Minibinder design against a Streptomycetaceae tail assembly chaperone

The target, a tail assembly chaperone from Streptomycetaceae or possibly one domain of it: MTTLDFANLKAEAERKHAGKGMPFIAKSGKKVRLRRIEALPGGDLKTVLALLDLVQSEKVSNEKRIDAMSALLVAVASDKKAMRESVDALPLEQAMVVVERWMEGAAPGEASA

The starting design, a 69-residue minibinder: MRRRRRRRAREFRRYRRQYREFKRRYVDGGDYNPEFYRELRKFIRDFIFWLGLLAEDPGFFDELFEEED

Backbone model:
């Protein structure tokens, strides 16, 4: 009987999703991968769902709604610190470009017009 | 512009209702099947659209929620 090892399970998941998602060169120069939603660990998937909830809440300021876009990019990133540093340095318009490309270029099955 | 904003408000309320039903159907039961991911991708795309609208019309959500109350 083989003991389940978190490191081995994580490595298997990484191999299954290798080469998928959108590469992004962070502010530091470090290569980050914006994962497909199917490749997210459960904690990150829950974060994505919470962000969708947050945008619809009347109890949330518009600043928090805008912050949710940056948080989405961090939630899907392979390196959250590198991603956070990058998105904190981008104007909203440029952060939206990254998100849109992530949805179009990293999400297989999206057709051009 | 008043008509477009009112139409957007109705569309957003519809989106919000559909998202809550999606959560009841898949999230509450933990049914993370391929259909869940297909639907979630759709809701993420709509989320991005609504945030883009906020950038163009900053008062949209403020006015939307005031009308509901």
């Amino acid at each position: 009987m083989t003991t389940l090892d978190f490191a081995n399970l994580k490595a298997e998941a990484e191999r299954k999703h290798a080469g998928k998602g959108m590469p992004f060169i962070a502010k530091s120069g470090k290569k980050v991968r914006l994962r497909r939603i199917e490749a997210l660990p459960g904690g990150d998937l829950k974060t994505v769902l919470a962000l969708l909830d947050l945008v619809q809440s009347e109890k949330v300021s518009n600043e928090k709604r805008i912050d949710a876009m940056s948080a989405l990019l961090v939630a899907v990133a392979s390196d959250k610190k590198a991603m956070r540093e990058s998105v904190d340095a981008l104007p909203l318009e440029q952060a939206m470009v990254v998100v849109e490309r992530w949805m179009e270029g990293a999400a297989p099955g999206e057709a051009s017009a | 512009m008043r008509r477009r904003r009112r139409r957007r408000a109705r569309e957003f309320r519809r989106y919000r209702r559909q998202y809550r039903e999606f959560k009841r159907r898949y999230v509450d039961g933990g049914d993370y099947n391929p259909e869940f991911y297909r639907e979630l991708r759709k809701f993420i795309r709509d989320f991005i659209f609504w945030l883009g609208l906020l950038a163009e019309d900053p008062g949209f959500f403020d006015e939307l929620f005031e009308e509901e109350d």

The site was a largely helical target surface, with a hydrophobic patch including Leu52, Val55, Leu72, Val99 and Met103, bordered by the polar Asp53, Gln56, Glu58 and Arg65. The binder's second helix lay on the patch, its first ran past target Asp53 and Gln56, and its third sat by target Glu58 and Arg65. All structures and effects on binding described here were computed, and none was measured.

1. R45Y with G52I left the modelled interaction about as strong as in the starting design, which remained the best design so far. Both second-helix positions had only grazed the target. Tyr45 now lay against target Met103 and hydrogen-bonded to its backbone, and Ile52 met target Met96, but the added contacts brought no net gain.

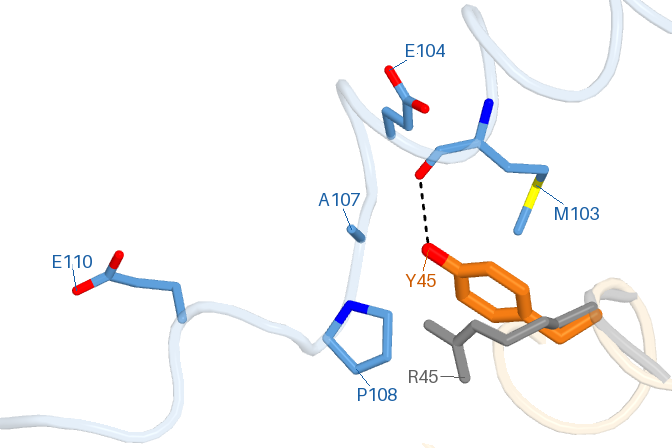
R45Y beside target Met103, Glu104, Ala107, Pro108 and Glu110, with the old side chain gray, the new one orange and target residues blue. The close-ups each come from a single predicted structure, whose polar contacts are dashed; the text goes by what most predictions agree on, which may be fewer bonds.

2. Y15L with K23E, both in the first helix, was predicted to be tolerated, but was not kept. Leu15 gave up the tyrosine's contact with target Gln56. Glu23 replaced a salt bridge to target Asp53 with a like-charge pairing, and binder Tyr19 lost its hydrogen bonds. New packing by binder Phe36 and Leu40 on target Leu49 may have compensated.

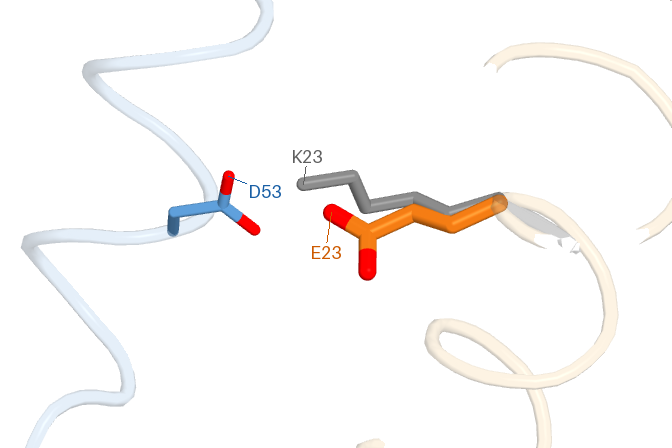
K23E next to target Asp53.

3. D62S made no appreciable difference to the calculation and was set aside. In the third helix, Asp62 had only brushed target Asn62, and the serine made no lasting contact, suggesting that this side chain contributed little.

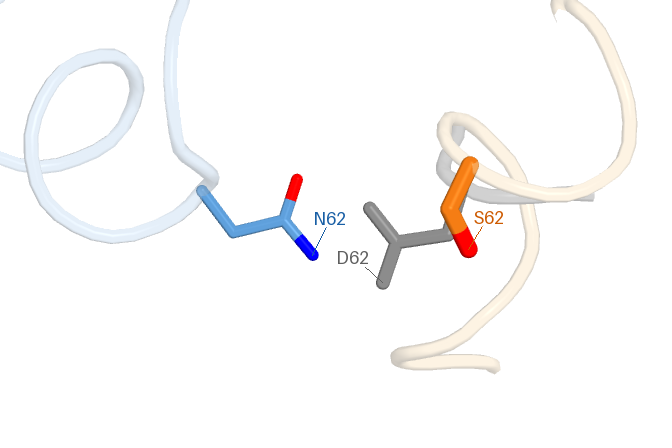
D62S near target Asn62.

4. Y37L with F61R was predicted to be severely damaging and was dropped. Binder Tyr37 had rested on target Ile37 and Glu38, and Phe61 on target Arg65. The variant could not be placed reliably, so its contacts were unknown. An arginine facing another arginine could be repelled, but either mutation might have been responsible.

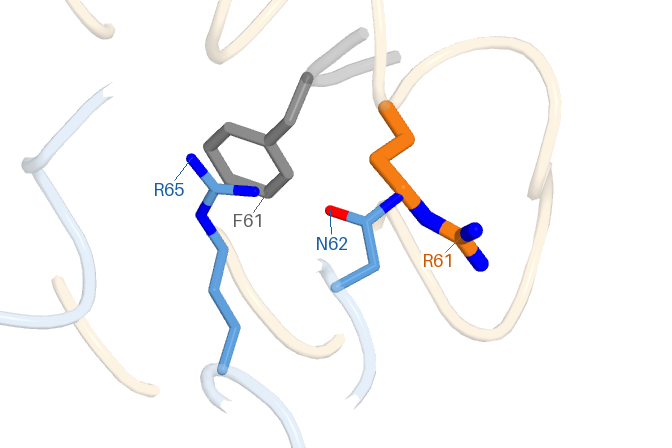
F61R by target Asn62 and Arg65, with the variant laid onto the earlier design's pose.

5. Y32T with F61Y was strongly disfavored by the calculation and discarded. Thr32, in a binder loop, lost the tyrosine's faint contact with target Leu45, while Tyr61 still lay against target Arg65. Binder Phe12 and Leu54 also came away from target Gln56 and Arg65, respectively. These modest changes did not explain so large a decline.

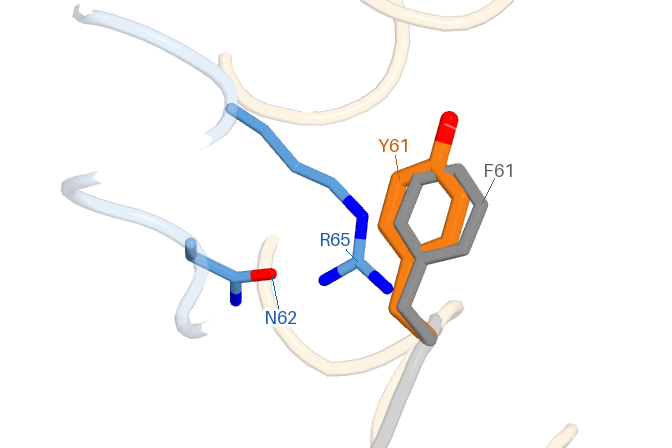
F61Y beside target Asn62 and Arg65.

6. F22M with P58L weakened the modelled interaction, so the starting design stayed. Met22 lost a marginal contact with target Leu49. In the loop after the second helix, the backbone of Pro58 had hydrogen-bonded to target Asn62, whereas Leu58 merely grazed target Ile66. Binder Ile44 and Phe47 lost some hydrophobic packing too, perhaps because replacing the rigid proline let the helix shift.

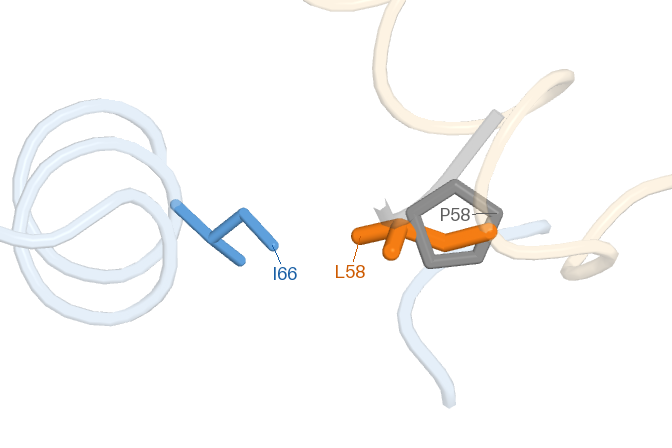
P58L near target Ile66, with the old binder laid onto the new pose.

7. R16F with Y19R made the modelled interaction far weaker and was rejected. In the first helix, Arg16 had lain against target Gln56. Tyr19 had packed against target Leu52, Asp53 and Gln56 while hydrogen-bonding to Asp53 and the Leu49 backbone. No dependable pose emerged. Losing a ring that combined packing with polar contacts was a plausible cause, though it was not isolated.

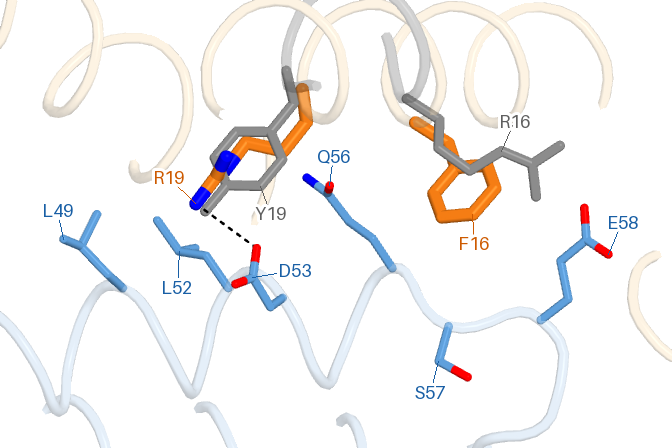
Y19R and R16F with target Leu49, Leu52, Asp53, Gln56, Ser57 and Glu58.

8. K23H was neutral in the calculation and was not adopted. The histidine scarcely reached target Asp53, with which the lysine had formed a salt bridge. Together with design 2, this suggested that the bridge was dispensable, as exposed ion pairs often are.

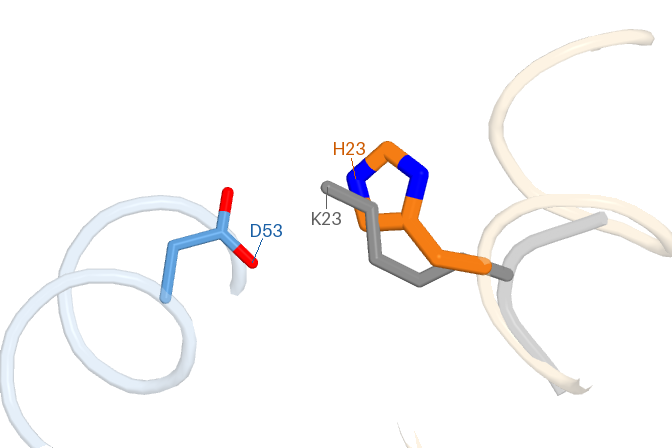
K23H next to target Asp53.

9. Y15F with L40R was heavily disfavored by the calculation and left behind. Binder Tyr15 had touched target Gln56 and Leu40 had packed against target Ile37, but the variant's placement was too uncertain to read contacts from. Since position 15 had accepted leucine in design 2, the likelier cause was a charge introduced among hydrophobic target residues at position 40.

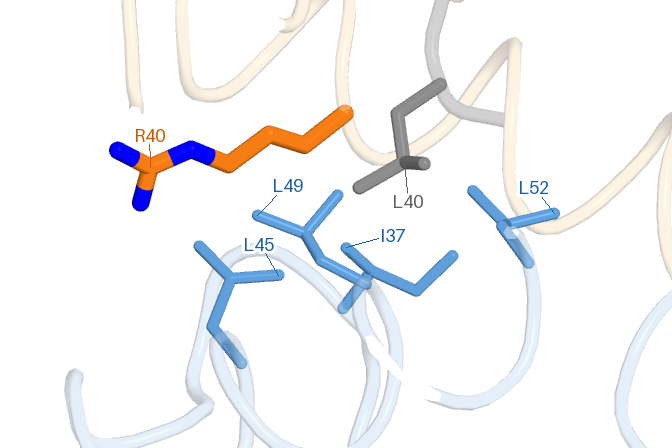
L40R among target Ile37, Leu45, Leu49 and Leu52.

10. Y37L on its own was predicted to be damaging and was not kept. The leucine held on to target Glu38 but no longer reached target Ile37, suggesting that the larger ring was needed to cover both. The decline was smaller than in design 4, implying that F61R had added harm there.

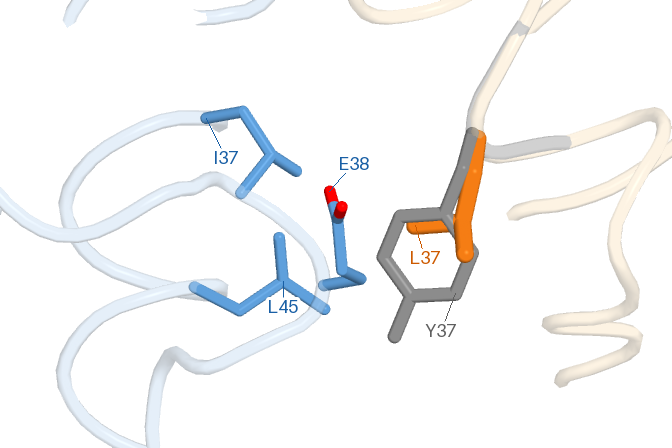
Y37L by target Ile37, Glu38 and Leu45.

11. F47M was predicted to be tolerated, without displacing the starting design. Binder Phe47 had sat in the hydrophobic patch against target Leu52, Val55, Ala68 and Leu72. Methionine kept only the Leu52 and Val55 contacts, so a flexible nonpolar side chain apparently filled enough of the space.

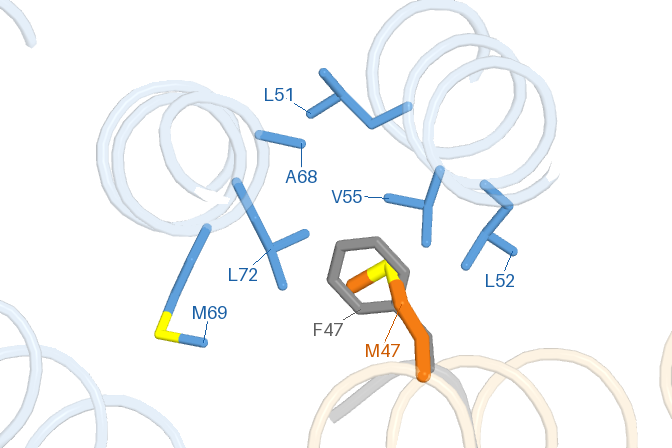
F47M among target Leu51, Leu52, Val55, Ala68, Met69 and Leu72.

12. With F22I, the modelled interaction became much weaker, and the mutation was dropped. Binder Phe22 had hardly touched target Leu49, and isoleucine made no stable contact. Yet binder Ile44, Phe47 and Leu51 lost packing on target Val48, Ala68 and Arg65, respectively. The ring may have braced the binder's helices, which would also fit the decline with methionine in design 6.

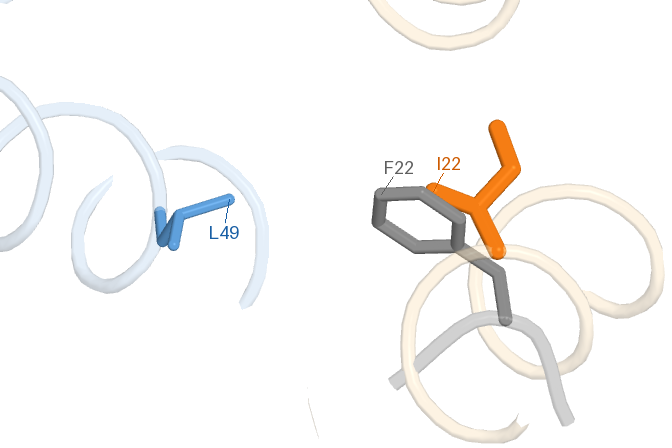
F22I near target Leu49.

13. Y19K with G52E was disfavored by the calculation and not carried forward. Lys19 still met target Leu52 and Gln56 and took over the salt bridge to Asp53 from binder Lys23, but lacked the tyrosine's hydrogen bond to the Leu49 backbone. Glu52 packed against target Met96 while bringing a negative charge close to target Glu100. Either change could have accounted for the loss.

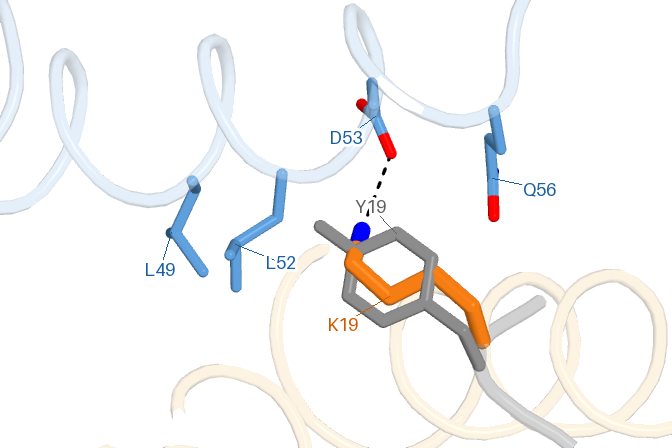
Y19K with target Leu49, Leu52, Asp53 and Gln56.

14. F65R strengthened the modelled interaction and became the best design so far. In the third helix, Phe65 had lain against target Ser57, Glu58 and Arg65. The new arginine ran along the target loop at Glu58 and Lys59 and hydrogen-bonded to the Val60 backbone. Binder Arg13 gained a salt bridge to target Glu58, and Tyr15 and Arg16 gained hydrogen bonds to target Gln56, though some second-helix packing was lost. This polar loop seemed to suit a long hydrogen-bond donor better than a ring.

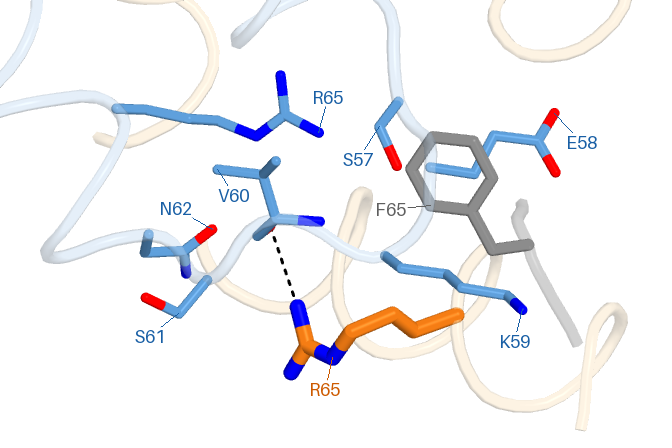
F65R along target Ser57 to Asn62, with target Arg65 also drawn.

15. A55L with F61W, added to design 14, was predicted to be advantageous and gave the new best design so far. Binder Ala55 had made no lasting contact, whereas leucine reached target Leu92, Glu93 and Met96, and neighboring binder Leu54 also met Leu92. Trp61 lay against target Arg65 as the phenylalanine had. Wider hydrophobic coverage was a plausible reason for the gain, though the mutations came together.

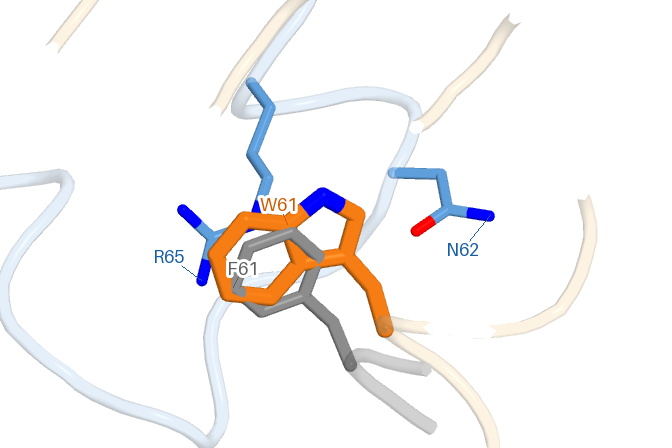
F61W beside target Asn62 and Arg65.

16. Y15F with I48V gave a weaker modelled interaction than design 15 and was discarded. Phe15 lost the tyrosine's light contacts with target Leu52 and Gln56. Val48 kept target Val99 and Met103 and added Glu100, but binder Ile44 and Phe47 lost target Val48 and Ala68, respectively. The shorter side chain may have reseated the helix, although the missing hydroxyl could also have mattered.

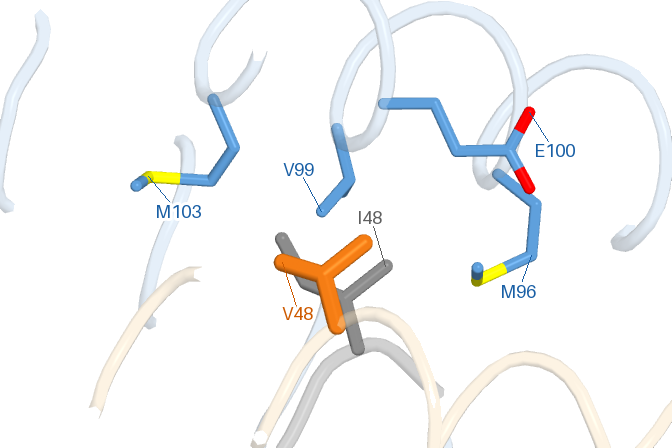
I48V by target Met96, Val99, Glu100 and Met103.

17. G59N was predicted to be highly damaging, leaving design 15 in place. Neither residue at this binder loop position had a stable target contact, but binder Phe12 and Arg13 lost packing on target Glu58, and Phe47 on target Ala68. The turn into the third helix may have depended on glycine's small size and backbone freedom.

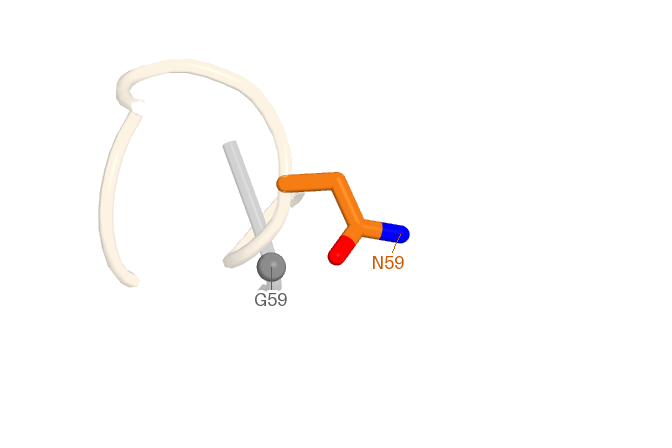
G59N, with no target residue close enough to be drawn.

18. L53V with W61F left the modelled interaction essentially unchanged and was not kept. Binder position 53 made no lasting target contact with either side chain, and Phe61 packed against target Arg65 as the tryptophan had. Losing the tryptophan at no apparent cost hinted that Leu55 had supplied the gain in design 15.

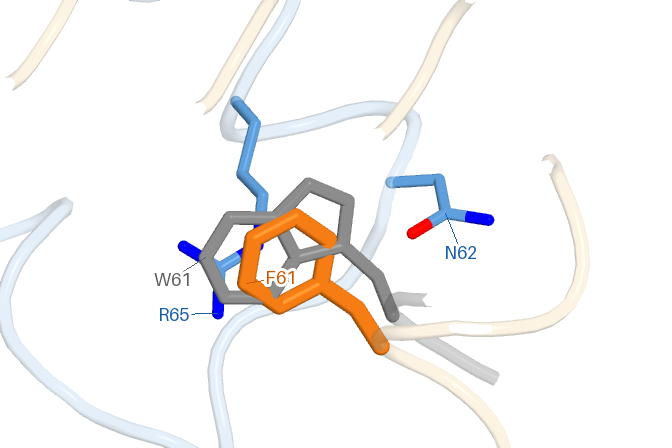
W61F beside target Asn62 and Arg65.

The best design overall was design 15, carrying A55L, F61W and F65R. Its complex was modelled with confidence, and its predicted interaction was far stronger than the starting design's.

Its sequence: MRRRRRRRAREFRRYRRQYREFKRRYVDGGDYNPEFYRELRKFIRDFIFWLGLLLEDPGFWDELREEED

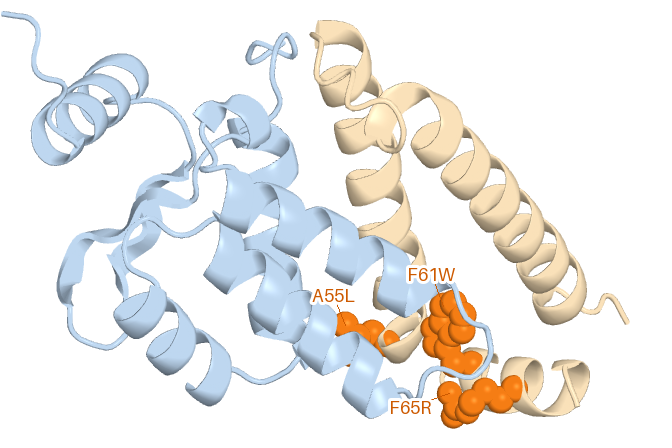
The final complex, with the target pale blue, the binder pale orange and the side chains that differ from the start as orange spheres.

For this target, the predictions favored a nonpolar second-helix face. Binder Leu40, Ile44, Phe47, Ile48 and Leu51 covered the hydrophobic patch, with methionine acceptable at 47, and Leu54 and Leu55 extended the face to target Leu92. At the edges, the favored binder residues were tyrosine at 37 over target Ile37, tyrosine at 19 by target Asp53, and phenylalanine or tryptophan at 61 against target Arg65. The target loop from Glu58 to Val60 was best served by arginine at binder position 65, supported by Arg13 and Arg16. Binder positions 23, 45 and 62 appeared permissive.

The predictions argued most directly against replacing binder Phe22 with isoleucine, Gly59 with asparagine or Tyr37 with leucine, even though the first two had little or no target contact. On the less certain evidence of paired mutations, they also disfavored charges at binder positions 19, 40, 52 and 61, tyrosine at 61, valine at 48 and the loss of Pro58.